# Shaping a nanobody against a Cryobacterium ANTAR domain-containing protein

Target sequence: MCGACGATVYPDPVMGNEHTLRNRILVAQTVSAVYAGLPGAPRISALAAGWSVTSATGSISLCQTVADIWRALPVGSASVLQQALEMRALAEEPSGLSVRVVALGLDLTRQRLLAGTPR

Starting nanobody: QVQLVESGGGLVQAGDSLRLSCAASGRTIILYDMGWFRQAPGKERERVASIGPYPGRTDYADSVKGRFTISRDNAKRTLYLQMNTLKPEDTAVYYCAASKNGEIDYWGQGTQVTVSS

The site on the target, an ANTAR domain-containing protein from Cryobacterium, includes helical residues from Gln82 to Leu114 and the loop residues Pro13, Val14, Glu92 and Pro94. Both chains are numbered sequentially, without an antibody numbering scheme.

None of these binders has been made or tested; all structures and outcomes are computed. Each trial modifies the best design so far and is compared with it. That is initially the starting nanobody, which cannot be placed reliably on the target.

## The binder's three loops

Is p.Thr28Leu + p.Tyr54Phe + p.Arg57Gly + p.Asp105Glu deleterious to binding? Yes, it is predicted to be. The replacements span all three CDR loops and remove two hydroxyl groups and a positive charge. Neither version has a dependable position on the target, so contacts cannot explain the decline.

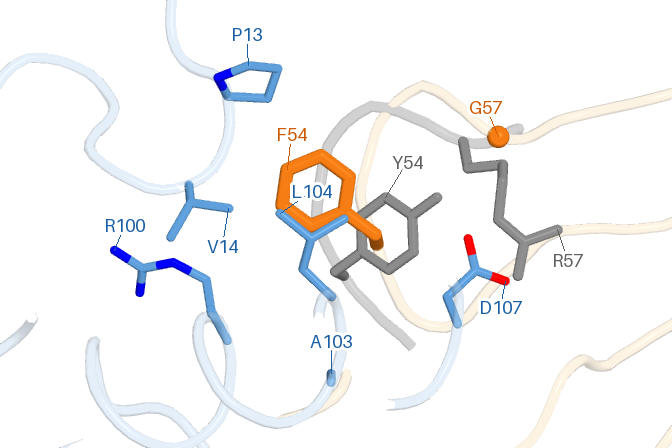
Binder p.Tyr54Phe and p.Arg57Gly with target Pro13, Val14, Arg100, Ala103, Leu104 and Asp107; old side chains are gray, new ones orange and target residues blue. Each close-up shows one of several predicted models, with close polar atoms joined by dashes; the text goes by what most predictions agree on, which may be fewer bonds.

Does p.Ser50Tyr enhance affinity, reduce it or leave it alone? Predicted affinity is about the same. A large aromatic side chain replaces a small polar one in CDR2, but the binding mode stays uncertain and the replacement is dropped.

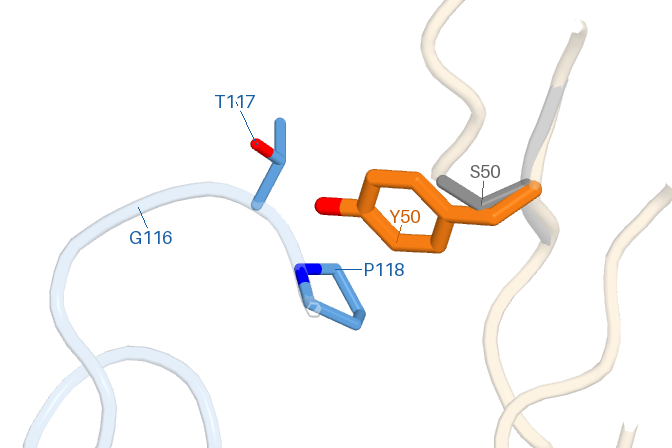
Binder p.Ser50Tyr with target Gly116, Thr117 and Pro118, the old binder overlaid on the new pose.

Is binding preserved in the p.Leu31Trp variant? No, modelled binding is reduced. This CDR1 position stays hydrophobic but becomes much bulkier. Size may be the problem, though there are no trustworthy contacts to confirm it.

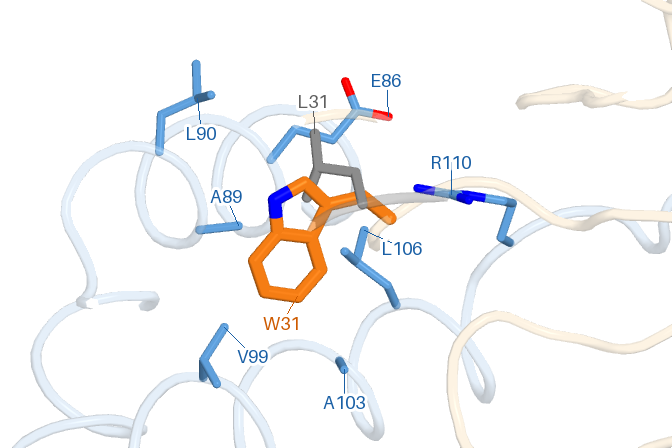
Binder p.Leu31Trp with target Glu86, Ala89, Leu90, Val99, Ala103, Leu106 and Arg110.

Is it true that p.Arg27Tyr would impair recognition of the target? No, predicted recognition holds roughly steady. Trading a positive charge in CDR1 for an aromatic ring leaves the placement unresolved, and Arg27 stays.

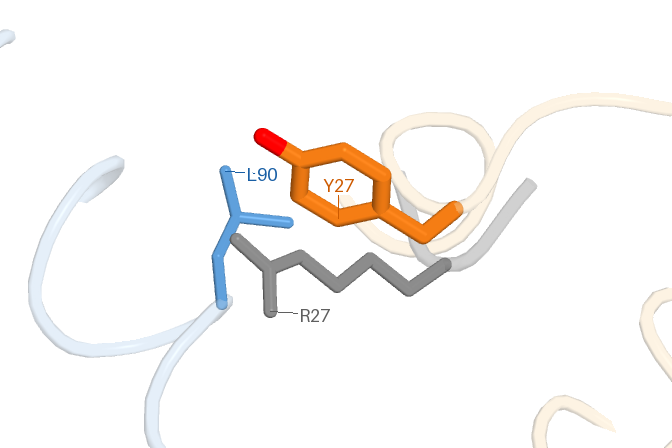
Binder p.Arg27Tyr with target Leu90.

Would p.Ile30Trp + p.Arg57Lys + p.Lys100Glu tighten or loosen the grip? It is expected to loosen it. CDR1 gains bulk, CDR2 keeps its charge and a CDR3 charge is reversed. With no settled interface, the cause is unclear.

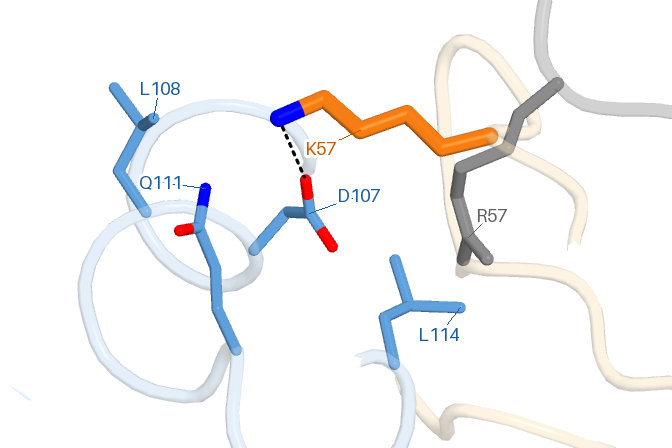
Binder p.Arg57Lys with target Asp107, Leu108, Gln111 and Leu114.

Does p.Thr28Tyr + p.Arg57Ile + p.Lys100Asp make the association less stable? Yes, computed stability falls, again without a defined binding mode. This trial and the previous one both make binder position 100 acidic, but neither separates that change from its companions.

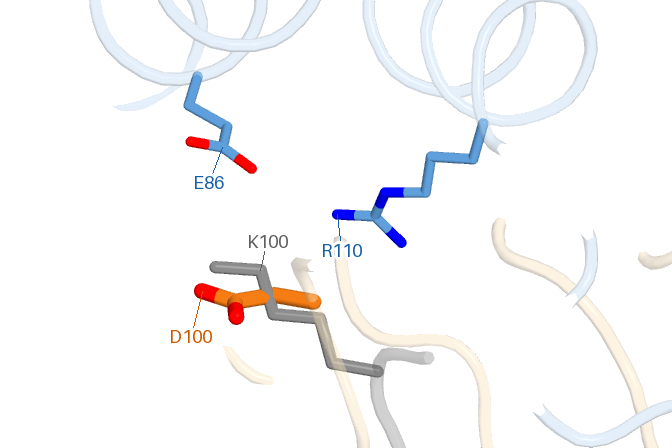
Binder p.Lys100Asp with target Glu86 and Arg110.

Is p.Ile30Phe + p.Tyr54Arg + p.Pro55His + p.Lys100Leu harmful to binding? The prediction says it is. CDR2 gains a positive charge and loses a rigid proline, while CDR3 loses a charge. The binder still finds no clear resting place, so contacts offer no explanation.

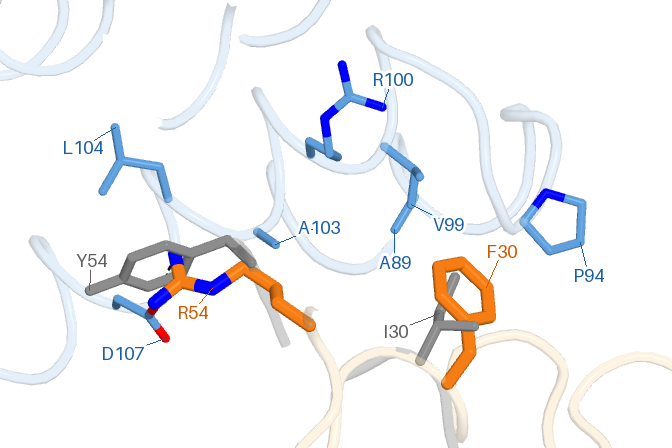
Binder p.Tyr54Arg and p.Ile30Phe with target Ala89, Pro94, Val99, Arg100, Ala103, Leu104 and Asp107.

How should p.Pro53Ala + p.Tyr54Phe + p.Lys100Ala + p.Asn101Thr be categorised? As affinity-reducing, in the model. Side chains in CDR2 and CDR3 are trimmed or made less polar, and the placement remains uncertain. A group result like this does not judge each member.

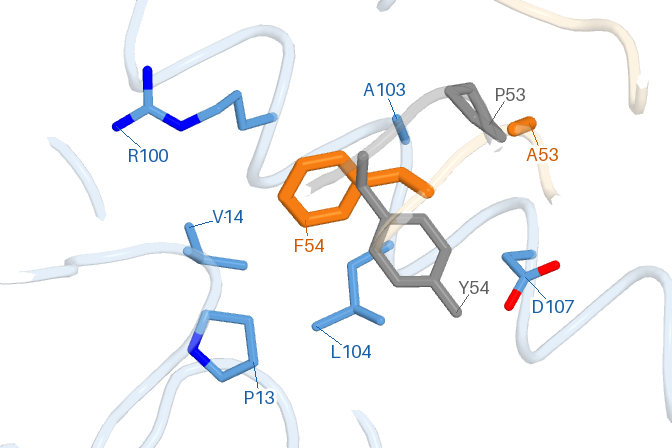
Binder p.Tyr54Phe and p.Pro53Ala with target Pro13, Val14, Arg100, Ala103, Leu104 and Asp107.

## CDR1 and CDR2

Is binding preserved with p.Leu31Val + p.Asp33Glu + p.Tyr54Phe + p.Arg57Ile? It is predicted to be preserved and improved, and all four replacements are carried forward. A defined interface now appears. In CDR1, Val31 lies against target Glu86, Leu90 and Leu106, and its backbone hydrogen-bonds to Arg110. Binder Glu33 forms a salt bridge with target Arg112 and hydrogen-bonds to the backbone of Leu113, Leu114 and Ala115.

In CDR2, Phe54 nestles among target Pro13, Val14, Arg100, Ala103 and Leu104, a largely nonpolar patch that suits a phenyl ring. Binder Ile57 rests on target Asp107. Both Phe54 and Ile57 appeared in earlier losing trials, so the gain probably depends on the combination.

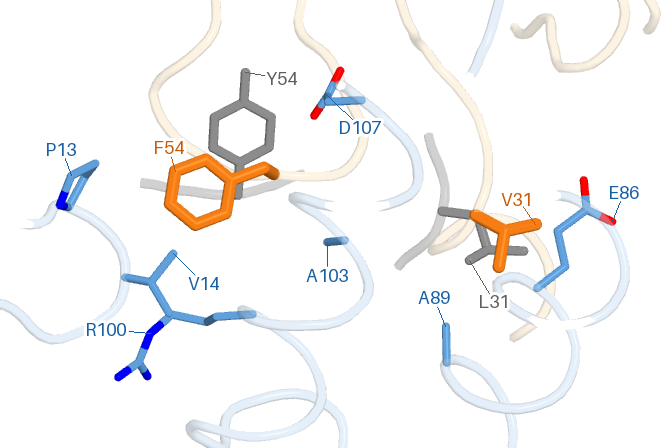
Binder p.Tyr54Phe and p.Leu31Val with target Pro13, Val14, Glu86, Ala89, Arg100, Ala103 and Asp107.

Would p.Phe54Arg impair recognition? Yes, predicted recognition is severely impaired. The ring's contacts go, and the whole binder loses its defined position. Arginine probably fits poorly because it brings a charge to a nonpolar patch bordered by the target's own positive Arg100.

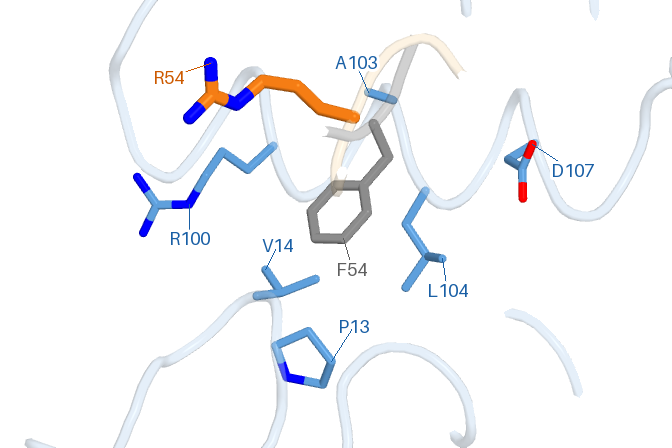
Binder p.Phe54Arg with target Pro13, Val14, Arg100, Ala103, Leu104 and Asp107.

Would p.Val31Ile + p.Ser50Asp + p.Asp59Ser tighten or loosen the grip? It is predicted to tighten it, and this becomes the best design so far. Binder Ile31 keeps valine's partners and may fill the space better with its extra carbon. Binder Ser50 touched target Leu114 and hydrogen-bonded to its backbone; Asp50 touches Leu114 and Ala115, bonds to the Ala115 backbone and adds a salt bridge with Arg112.

Binder Ser59 stays against target Ala115 but lacks aspartate's hydrogen bond to the Gly116 backbone, while binder Arg47 now reaches Gly116. No single replacement can be credited.

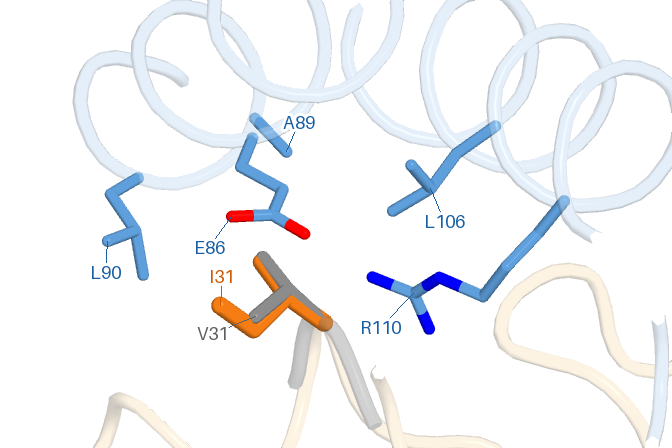
Binder p.Val31Ile with target Glu86, Ala89, Leu90, Leu106 and Arg110.

Does p.Thr28Phe destabilise the association? Yes, the modelled association is less stable. The CDR1 ring touches target Leu90, just as threonine did, and gains no new partner. Elsewhere, binder Arg47 loses target Gly116 and binder Pro53 loses target Ala103, suggesting that the bulk disturbs the wider fit.

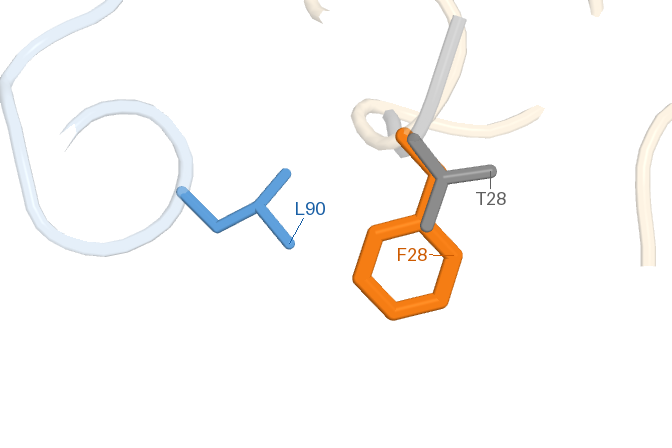
Binder p.Thr28Phe with target Leu90.

## Position 53 and the surrounding loops

Is p.Glu33Asp + p.Pro53Arg + p.Ser59Asp deleterious? Yes, by prediction. The shorter binder Asp33 gives up target Arg112 and Leu114 and pairs with Arg110, close to the like-charged Asp107. Binder Arg53 keeps proline's contacts with target Ala103, Leu106 and Asp107, adding a salt bridge and a backbone hydrogen bond to Asp107, but it presses against the positive Arg110.

Binder Asp59 loses target Ala115, Ile31 loses Leu106 and its bond to Arg110, and Arg47 loses Gly116. These losses and repulsions plausibly outweigh the new bonds and a new contact between binder Lys100 and target Glu86.

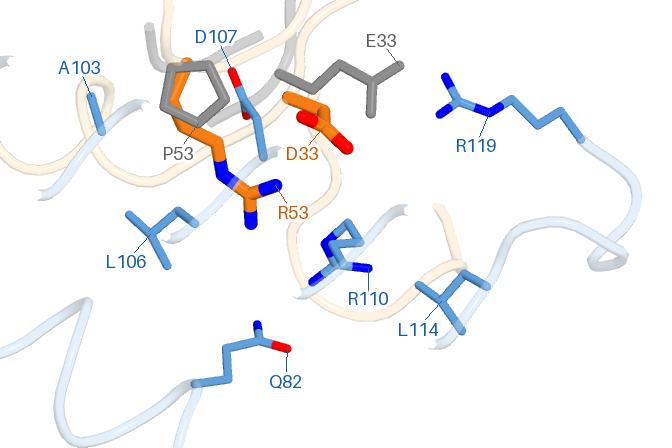
Binder p.Pro53Arg and p.Glu33Asp with target Gln82, Ala103, Leu106, Asp107, Arg110, Leu114 and Arg119.

Which way does p.Tyr32Arg + p.Gly35Glu + p.Asp50Thr + p.Asn101Ser move affinity? Predicted affinity drops sharply, and the placement becomes unreliable. Binder Tyr32 and Gly35 had only grazed target Arg110 and Leu114, respectively, and Asn101 had no lasting partner. Removing the salt bridge from binder Asp50 to target Arg112 may contribute, as may forcing glutamate into a glycine's space.

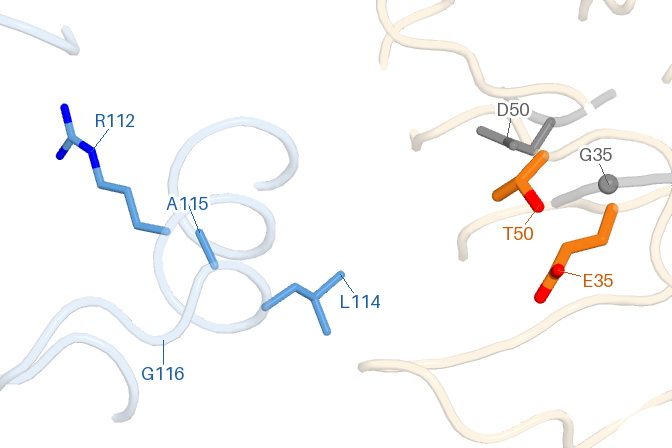
Binder p.Asp50Thr and p.Gly35Glu with target Arg112, Leu114, Ala115 and Gly116.

Is binding preserved in the p.Pro53Ala variant? Yes, and it is predicted to be greatly improved, so alanine is carried forward. Proline lay against target Ala103, Leu106 and Asp107. Alanine rests only on Ala103, but its backbone hydrogen-bonds to Asp107, using an NH group that proline lacks. A small side chain with a free NH probably lets CDR2 sit snugly on the helix.

The gain comes even though binder Glu33 loses its bonds to target Arg112 and Leu114 and ends up near the negative Asp107. The same replacement was part of a losing set on the starting nanobody, so context seems to matter.

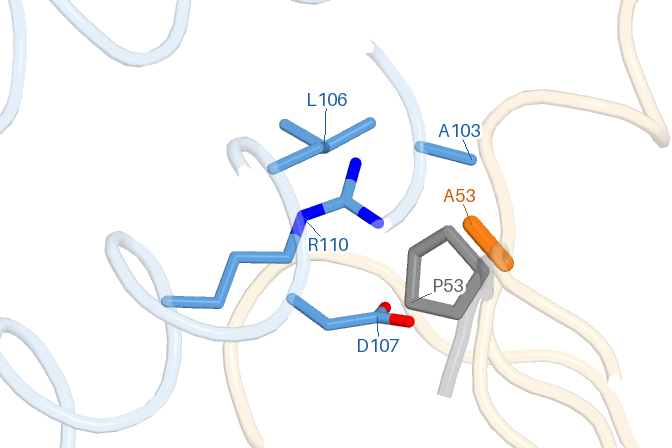
Binder p.Pro53Ala with target Ala103, Leu106, Asp107 and Arg110.

Is it true that p.Arg27Ile + p.Phe54Trp + p.Ile57Trp + p.Gly102Ser would impair recognition? It is: predicted recognition suffers badly, and no clear binding mode survives. Isoleucine cannot reproduce the hydrogen bonds from binder Arg27 to the backbone of target Leu90 and Glu92. The two tryptophans may crowd target Leu104 and Asp107, which both Phe54 and Ile57 contacted. Binder Gly102 only brushed target Leu114. The individual effects cannot be separated.

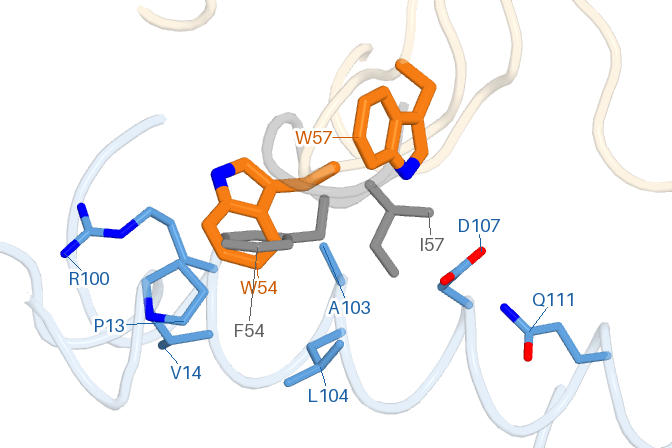
Binder p.Phe54Trp and p.Ile57Trp with target Pro13, Val14, Arg100, Ala103, Leu104, Asp107 and Gln111.

Would p.Arg27Ile + p.Ile31Leu + p.Tyr32Ala + p.Ile57Val tighten or loosen the grip? It is expected to loosen it greatly, leaving the binder's position uncertain. Arg27's hydrogen bonding is again removed. Binder position 31, which met target Glu86, Leu90 and Leu106, changes its branching, while positions 32 and 57 shrink. The shared p.Arg27Ile is a suspect in both trials, but is never tried alone.

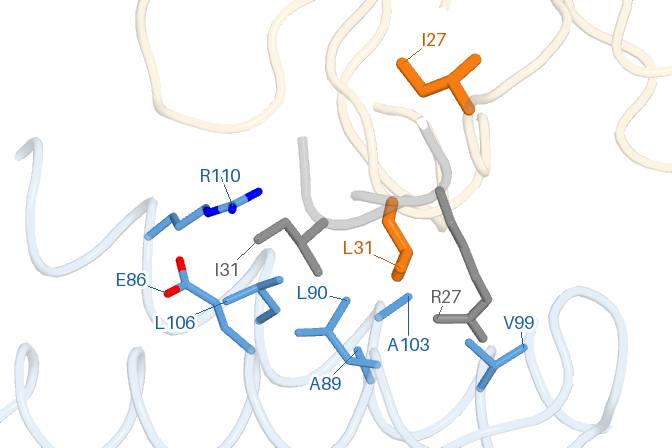
Binder p.Ile31Leu and p.Arg27Ile with target Glu86, Ala89, Leu90, Val99, Ala103, Leu106 and Arg110.

Does p.Ala53Phe make the association less stable? Yes, much less stable in the model. Phenylalanine keeps the backbone bond to target Asp107 and spreads beyond Ala103 onto Leu106, Asp107 and Arg110, but the binder shifts. Its Ile30 leaves target Leu90, while its Glu33 moves away from Asp107, regains the Arg112 salt bridge and bonds to the Leu113 backbone. The ring probably acts as a wedge, spoiling the fit despite the extra contacts.

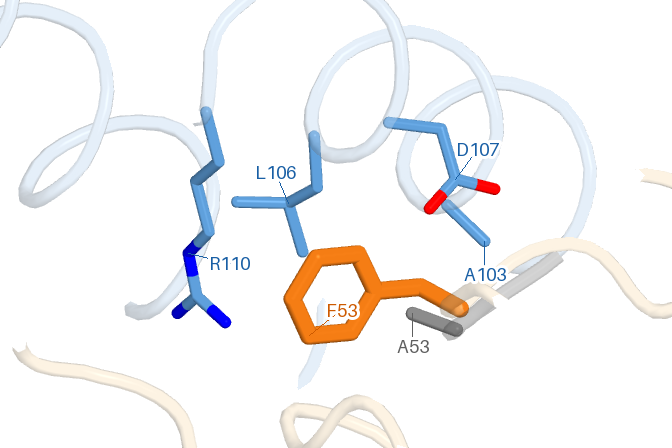
Binder p.Ala53Phe with target Ala103, Leu106, Asp107 and Arg110.

## The whole interface

The best design overall carries p.Leu31Ile + p.Asp33Glu + p.Ser50Asp + p.Pro53Ala + p.Tyr54Phe + p.Arg57Ile + p.Asp59Ser. It has a confidently modelled interface and is predicted to bind far better than the starting nanobody.

Final sequence: QVQLVESGGGLVQAGDSLRLSCAASGRTIIIYEMGWFRQAPGKERERVADIGAFPGITSYADSVKGRFTISRDNAKRTLYLQMNTLKPEDTAVYYCAASKNGEIDYWGQGTQVTVSS

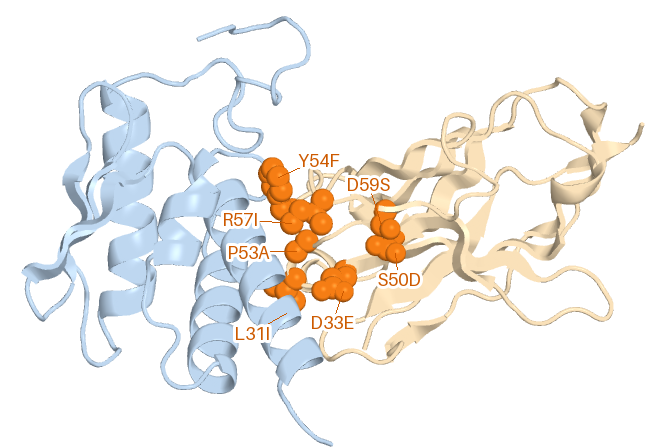
The final complex, with the target pale blue, the binder pale orange and side chains that differ from the start as orange spheres.

In CDR2, the predictions favor a small residue with a free backbone NH at position 53, facing target Ala103 and Asp107. Next to it they favor phenylalanine at 54 for the patch around target Pro13, Val14 and Leu104. These two preferences rest on single replacements. Binder Ile57 adds a branched, nonpolar cover over target Leu104 and Asp107.

In CDR1, the favored design sets Ile30 and Ile31 against target Leu90, with Ile31 also reaching Leu106, and uses Arg27 to hydrogen-bond to the target backbone. In CDR3, Lys100 supplies a positive charge for target Glu86 and a backbone bond to Arg110, while Asn101 hydrogen-bonds to target Gln82. Binder Glu33, Asp50 and Ser59 arrived in winning groups, but their own value is unproven.

The predictions disfavor proline or a bulky side chain at binder position 53, arginine at 54 and phenylalanine at 28. They also warn against adding salt bridges or contacts at the expense of a close fit along the target's helix.